# Mutating a nanobody against a Novosphingobium SnoaL-like domain-containing protein

The target is a SnoaL-like domain-containing protein from Novosphingobium: MTTNKDRALEACRLLSERDLDTMFAAFAEDGTWTMPYLPDRFAFAGERDKTAMRELLDGFLGGFEHFEFHVEQAVADGDTVAILGKSYGIGPRSAIYRNTYHLFFTYRDGVLLKVRELFDPYQVEAYVAQVEAQAA

The starting nanobody, numbered sequentially along its chain: DVQLQASGGGSVQAGGSLRLSCVASQNISDLFLIGWYRQVPGSQRERVALIFVFYIKYAGSVEGRFTISRDNAKNSIYLQMNNLKPEDSAVYYCRAIGNDDYWGQGTQVTVSS

Co-folded model of the target and the binder:
Amino acid sequence: MTTNKDRALEACRLLSERDLDTMFAAFAEDGTWTMPYLPDRFAFAGERDKTAMRELLDGFLGGFEHFEFHVEQAVADGDTVAILGKSYGIGPRSAIYRNTYHLFFTYRDGVLLKVRELFDPYQVEAYVAQVEAQAA
Amino acid sequence: DVQLQASGGGSVQAGGSLRLSCVASQNISDLFLIGWYRQVPGSQRERVALIFVFYIKYAGSVEGRFTISRDNAKNSIYLQMNNLKPEDSAVYYCRAIGNDDYWGQGTQVTVSS
């Protein structure tokens, strides 16, 4: 029997492979993905529906020449799975992207319904600074 | 190669508004870092605004007054400049970074007191 922990680990594997078609096929039609940051401070802040989040991930992940996502720990309790993860990417002009993630997955009858994502915004800023500086 | 053409500059009194446009010769959805920079004669270009997917950054001097945006369907990048001040006077350049670094030709903004 496939557990919600198994499903969350598979979603992370698909993210690492950038197989977003397969990953999002397991996402509920009414599902949401939230980055709970202050919207006045961060353009990425807020809740997105399935379509809007797919577009964001296509844009962000598509820019990497190489991308990996690694699960460090997964903890499950009923319909909820918490993931501690890290990413490593090589972007334009050999810029290096690293980040750490806390992903909180909520399932409904084995279908992914909600994702809450926290990451380090300073790592995004550092990556952007690399791309900007190396272009100069 | 991507060519960028900036427009929308002009003369305005302090407190006024202008909207700059930058049209790309190719699909901008493949470009990762897009921004606006400005230069006063005798100085280096300074960053005004950057947009990178879901990440936006403004220079402190323009935050709350300027807004960067993009329209991928029109291959266009915009800078809405509100509550303009004389110190905003400069040549404004759009920039796009993908595999290479592309700069527009610039558009003059002049704000009179």
């Amino acid at each position: 029997m496939t557990t919600n922990k198994d499903r969350a680990l598979e979603a992370c594997r698909l993210l690492s492979e950038r197989d977003l078609d397969t990953m999002f096929a397991a996402f509920a039609e009414d599902g949401t993905w939230t980055m709970p940051y202050l919207p006045d401070r961060f353009a990425f802040a807020g809740e997105r529906d399935k379509t809007a989040m797919r577009e964001l991930l296509d844009g962000f992940l598509g820019g990497f020449e190489h991308f990996e996502f690694h699960v460090e720990q997964a903890v499950a309790d009923g319909d909820t799975v918490a993931i501690l993860g890290k990413s490593y990417g090589i972007g334009p002009r050999s810029a290096i992207y690293r980040n750490t993630y806390h992903l909180f997955f909520t399932y409904r009858d084995g279908v992914l319904l909600k994702v809450r994502e926290l990451f380090d915004p300073y790592q995004v800023e550092a990556y952007v600074a690399q791309v900007e500086a190396q272009a100069a | 190669d991507v060519q960028l053409q900036a427009s929308g500059g002009g003369s305005v009194q302090a407190g006024g508004s202008l909207r700059l446009s930058c049209v790309a010769s190719q699909n901008i959805s493949d470009l990762f870092l897009i921004g606006w920079y400005r230069q006063v004669p005798g100085s280096q270009r300074e960053r005004v605004a950057l947009i990178f997917v879901f990440y936006i950054k403004y220079a402190g001097s323009v935050e709350g007054r300027f807004t960067i945006s993009r329209d991928n369907a029109k291959n266009s990048i915009y800078l809405q400049m509100n509550n303009l001040k004389p110190e905003d006077s400069a040549v404004y350049y759009c920039r796009a970074i993908g595999n290479d670094d592309y700069w527009g030709q610039g558009t003059q903004v002049t704000v009179s007191s």

Every structure and binding outcome here comes from computation, and nothing has been measured.

1. After F32W+L50F+R95H, the binder is predicted to hold the target far more loosely than the starting design, our first running best. Originally, binder F32 rests on target G63 and P92, L50 meets target E132, and R95 sits at the fringe. The variant cannot be placed reliably. Larger rings may crowd the interface, but no single mutation can be blamed.

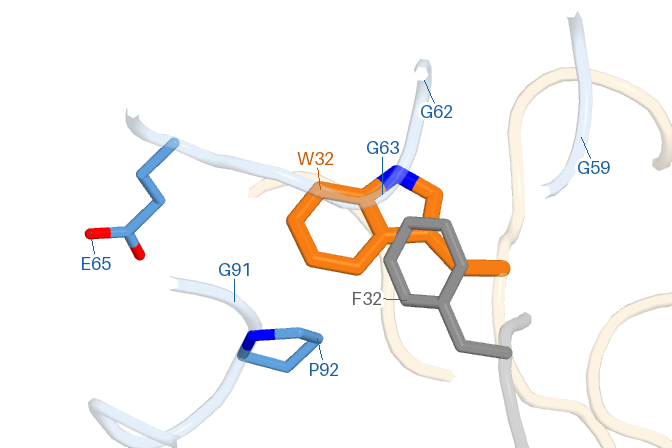
F32W near target G63 and P92, with the old side chain gray, the new one orange and target residues blue. Each close-up shows one of several predicted models, with close polar atoms joined by dashes; the text counts only contacts that most of the models share.

2. The binding outlook for F54A is likely neutral by prediction, so it is not kept. In CDR2, F54 touches target F44, L56 and F60 and makes a backbone hydrogen bond to F44. Alanine contacts only target A43 and F44, while binder V53 picks up F44. The large ring appears dispensable.

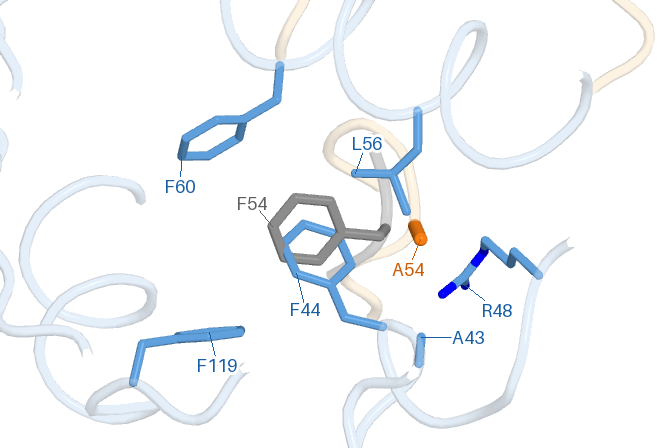
F54A near target A43, F44, L56 and F60.

3. The computed outcome of F32Y+L50H+R95M for engagement of the target is a loss. Y32 adds hydrogen bonds to target Y127 and the F60 backbone, H50 adds one to target E132, and M95 meets target A135. However, the binder shifts: its framework residues Y37 and R47 lose their hydrogen bond and salt bridge to E132, and its F52 leaves F60. Those losses may outweigh the new bonds.

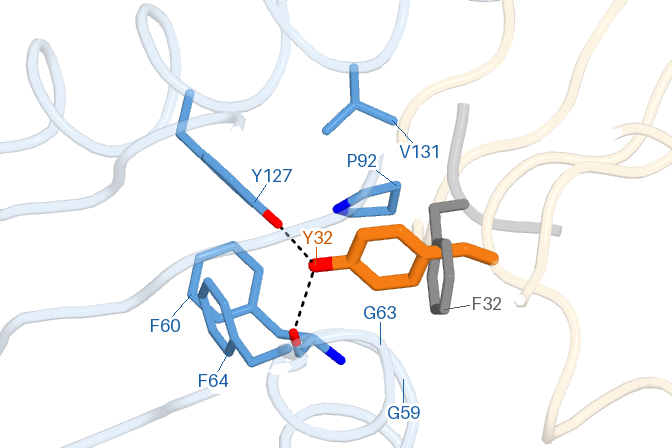
F32Y near target F60, G63, P92 and Y127.

4. Next to the running best, the V53W+Y55N+R95K variant is predicted to bind far worse. Binder V53 normally fits against target G59 and F60, and Y55 lies along target helix residues V124, E125 and V128. No dependable complex emerges. Tryptophan may be too large or asparagine too small, though the three mutations are not separated.

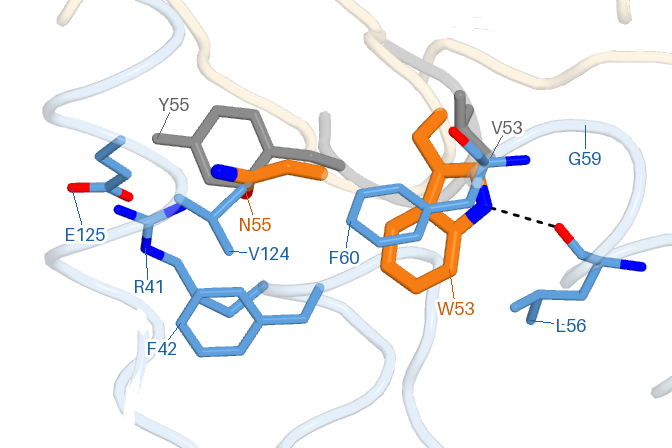
V53W and Y55N near target G59, F60, V124 and E125.

5. F54L has essentially no effect on modelled binding and is set aside. Leucine keeps target F44 and L56 but gives up F60 and the backbone hydrogen bond. As with alanine, this suggests that position 54 need not be aromatic.

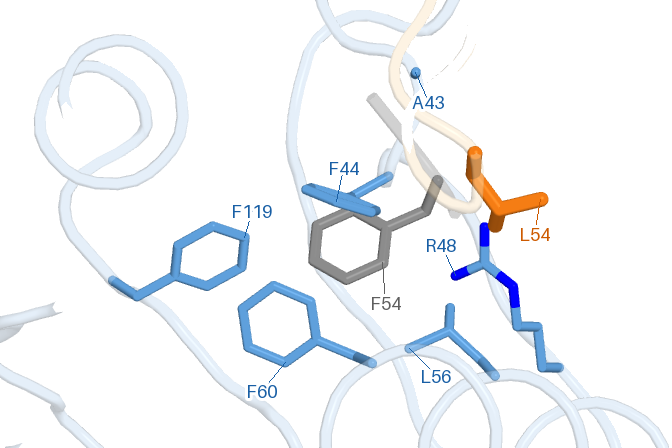
F54L near target F44, L56 and F60.

6. After F52D, the binder's predicted grip is far looser than that of the running best. Binder F52 nestles among target F60, Y127 and V128, and the aspartate variant has no trustworthy placement. The likely reason is that a short, charged side chain cannot fill this hydrophobic patch and is costly to pull out of water.

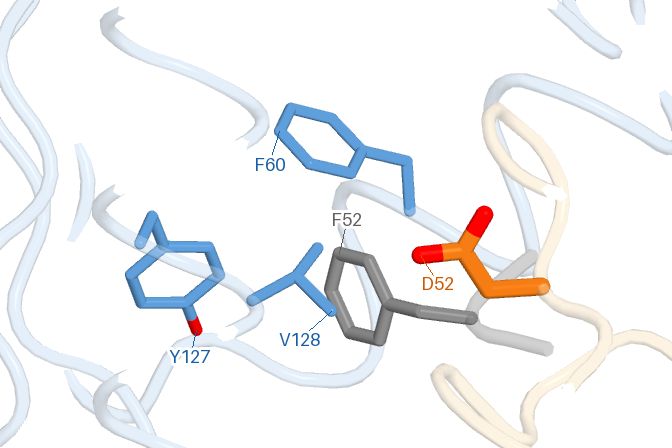
F52D near target F60, Y127 and V128.

7. For F54M+N99I, the computed binding outlook is negative. Methionine touches target F44 and L56, much as leucine does, while I99 in CDR3 loses a glancing contact with target R93. Since position 54 tolerates other replacements, N99I is the more natural suspect, but the contacts do not clearly explain the drop.

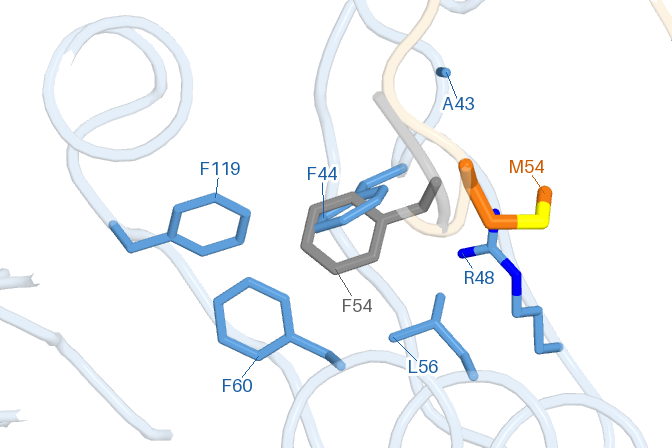
F54M near target F44, L56 and F60.

8. The outcome of F32V+F52N+R95G is a large loss in predicted engagement. With no reliable complex, there are no new contacts to read. Putting a polar residue where binder F52 meets target F60, Y127 and V128 echoes design 6, although the other mutations may contribute.

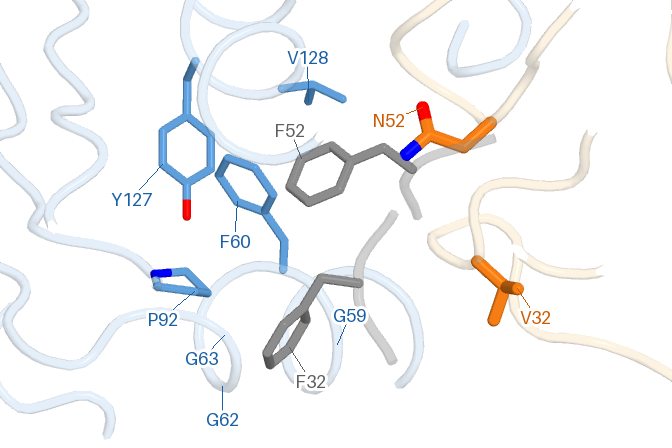
F52N and F32V near target F60, P92, Y127 and V128.

9. Compared with the running best, L50P+F52R+I56G is expected to bind far worse. The variant finds no convincing position on the target. Arginine brings charge to the hydrophobic patch, while proline and glycine replace residues touching target E132 and A43, respectively, and could also disturb the shape of CDR2.

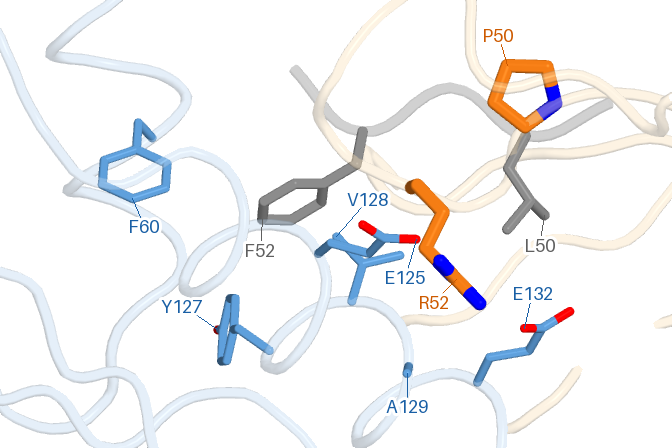
F52R and L50P, laid onto the earlier design's pose, near target F60, Y127, V128 and E132.

10. D100T+D101S is strongly unfavorable for modelled binding. Beforehand, binder D100 only grazes target R93 and D101 leans on target A135; afterward, the binding mode is uncertain. Such modest contacts do not explain so large an effect, though removing two negative charges might alter the conformation or electrostatics of CDR3.

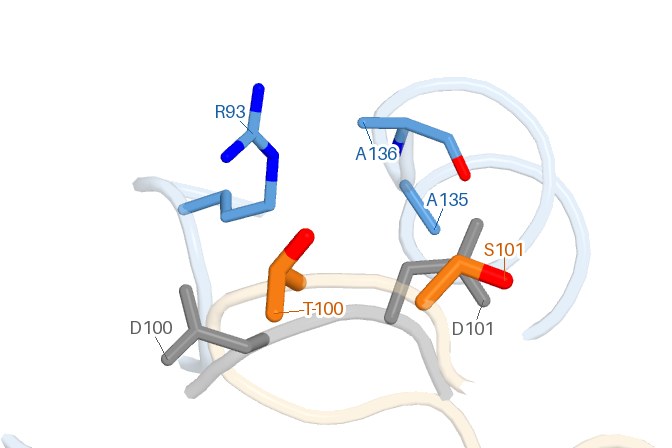
D100T and D101S near target R93, A135 and A136.

11. After V53I, the binder is predicted to hold on more loosely than the running best does. Isoleucine touches target G59 and F60 just as valine does, and binder R95 even gains a hydrogen bond to the target E132 backbone. The contacts leave the result unexplained; perhaps the extra carbon fits poorly this close to the helix.

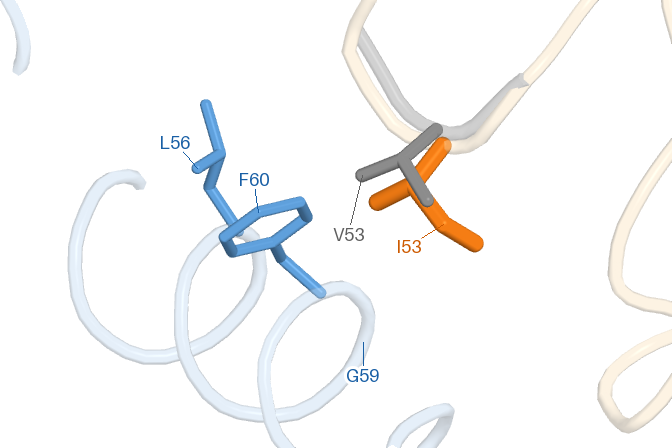
V53I near target L56, G59 and F60.

12. F32N has a neutral predicted binding outlook, so the starting design remains the running best. Asparagine only brushes target G63 and P92, where the ring sits snugly. Elsewhere, binder Y37 and R95 gain contacts with target E132, and L50 reaches target V128, which may compensate.

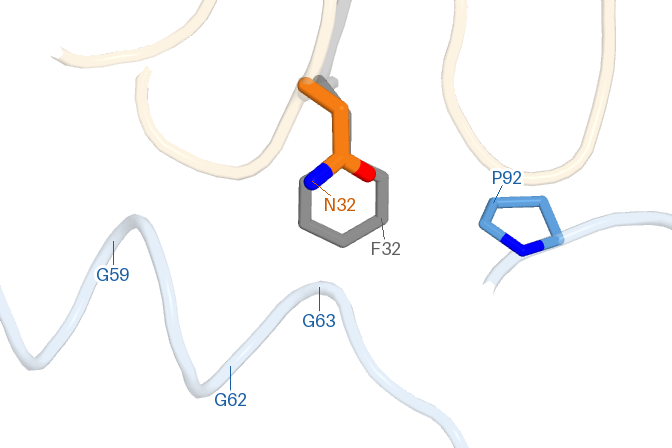
F32N near target G59, G63 and P92.

13. For L33K+V53Y+I97E, the computed result is a large loss of engagement. Binder L33 normally covers target V128, V131 and E132, and I97 covers target V131 and A135. The variant cannot be positioned with confidence. Two charges facing a largely nonpolar surface are a plausible cause, as is the bulk at position 53.

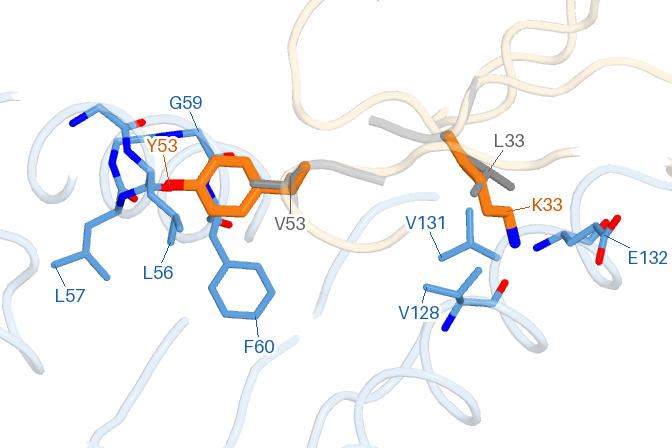
V53Y and L33K, laid onto the earlier design's pose, near target G59, F60, V128 and V131.

14. Next to the running best, the F32A+F54A+Y58L variant is predicted to bind better, and all three mutations carry forward. A32 keeps target P92, A54 sits on target A43 and F44, and binder position 58 makes no lasting contact before or after. Binder F52 gains target V124 and V53 gains target F44, while K57 loses its salt bridge to target E125. Trimming the rings may let neighboring residues settle closer, but F54A alone is neutral and the other two mutations are not isolated, so the credit belongs to the combination.

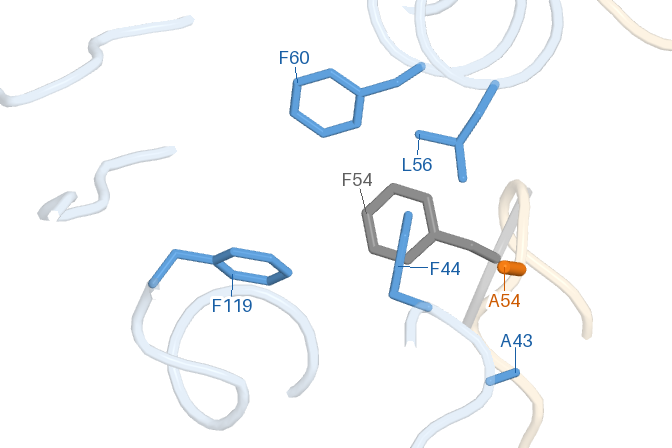
F54A near target A43, F44, L56 and F60.

15. S29N is favorable for modelled binding and joins the running best. In CDR1, serine only skims target G59, G62 and G63, whereas asparagine rests against target D58 and G59, plausibly thanks to its longer reach. Binder V53 also gains contact with target G59, N72 meets target E55, and K57 forms a salt bridge with target E132.

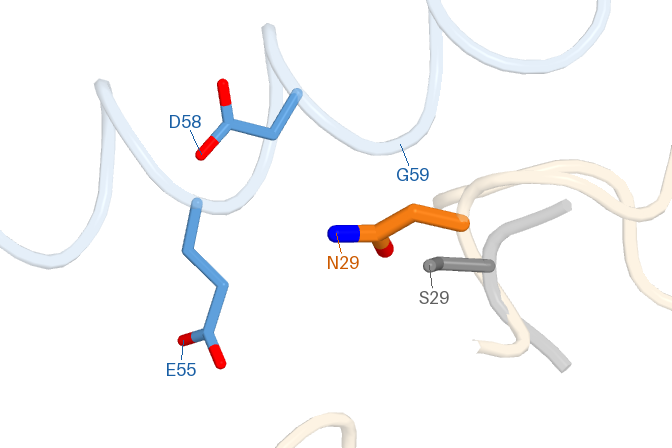
S29N near target E55, D58 and G59.

16. After L31F+I34M, the binder is expected to hold the target more tightly than the running best does, and both mutations are kept. Neither original residue touches the target consistently; F31 now just reaches target G63, and M34 still has no stable contact. Binder D101 gains target A135, but binder V53, K57 and N99 lose their links to target F44, E132 and E65, respectively. These contacts do not account for the gain, which might reflect better internal support for CDR1.

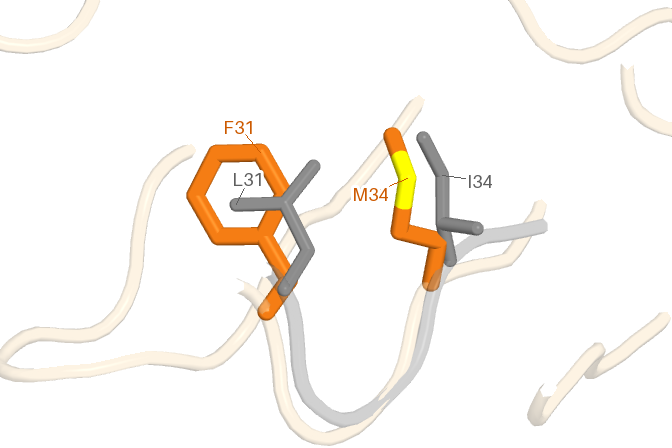
L31F and I34M, with no target residue near enough to be drawn.

17. The predicted binding outlook for V53I+I97E+D101V is strongly negative, and none is kept. I53 adds target F44 to valine's contacts, V101 still meets target A135, and E97 trades A135 for a salt bridge with target R93 while staying against target V131. V53I is already unfavorable alone in design 11. A charge beside V131 and the loss of binder D101 may add to the cost, despite the new salt bridge.

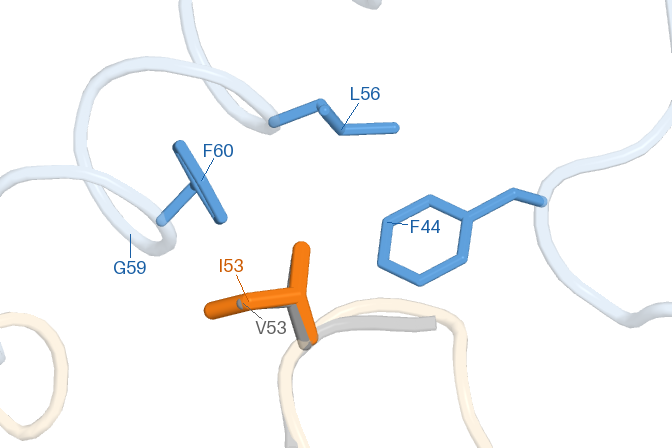
V53I near target F44, L56, G59 and F60.

The best overall is design 16, which carries S29N+L31F+F32A+I34M+F54A+Y58L. It has a confidently modelled interface and is predicted to bind far better than the start.

Its sequence: DVQLQASGGGSVQAGGSLRLSCVASQNINDFALMGWYRQVPGSQRERVALIFVAYIKLAGSVEGRFTISRDNAKNSIYLQMNNLKPEDSAVYYCRAIGNDDYWGQGTQVTVSS

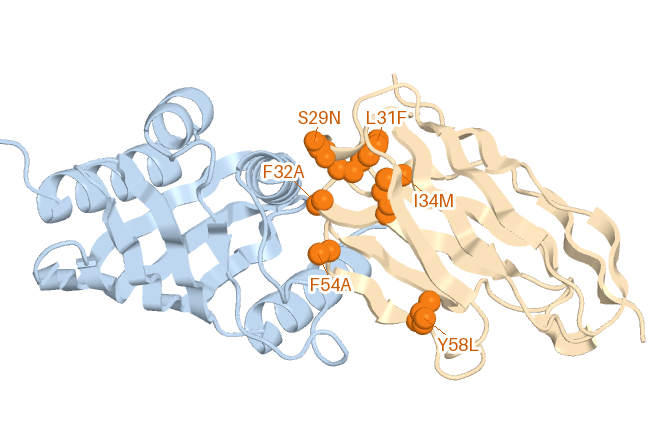
The whole final complex, with the target pale blue, the binder pale orange and side chains that differ from the start as orange spheres.

The predictions favor a hydrophobic center, with binder F52 against target F60, V124, Y127 and V128. Binder L33, Y55 and I97 extend that cover over the target's V124 to A135 stretch, although they are only mutated in combinations. Alongside them, binder Y37, R47 and L50 meet target E132 with a hydrogen bond, a salt bridge and close packing.

Around that center, the favored binder side chains are modest in size: valine at 53, asparagine at 29 beside target D58 and G59, and alanines at 32 and 54 together with L58. The F31 and M34 pair also helps, with little direct contact. The predictions argue against charged or polar residues at 52, anything larger than valine at 53, and replacing both aspartates at 100 and 101. More tentatively, they disfavor charges at 33 and 97, and new hydrogen bonds that come at the expense of the framework's hold on target E132.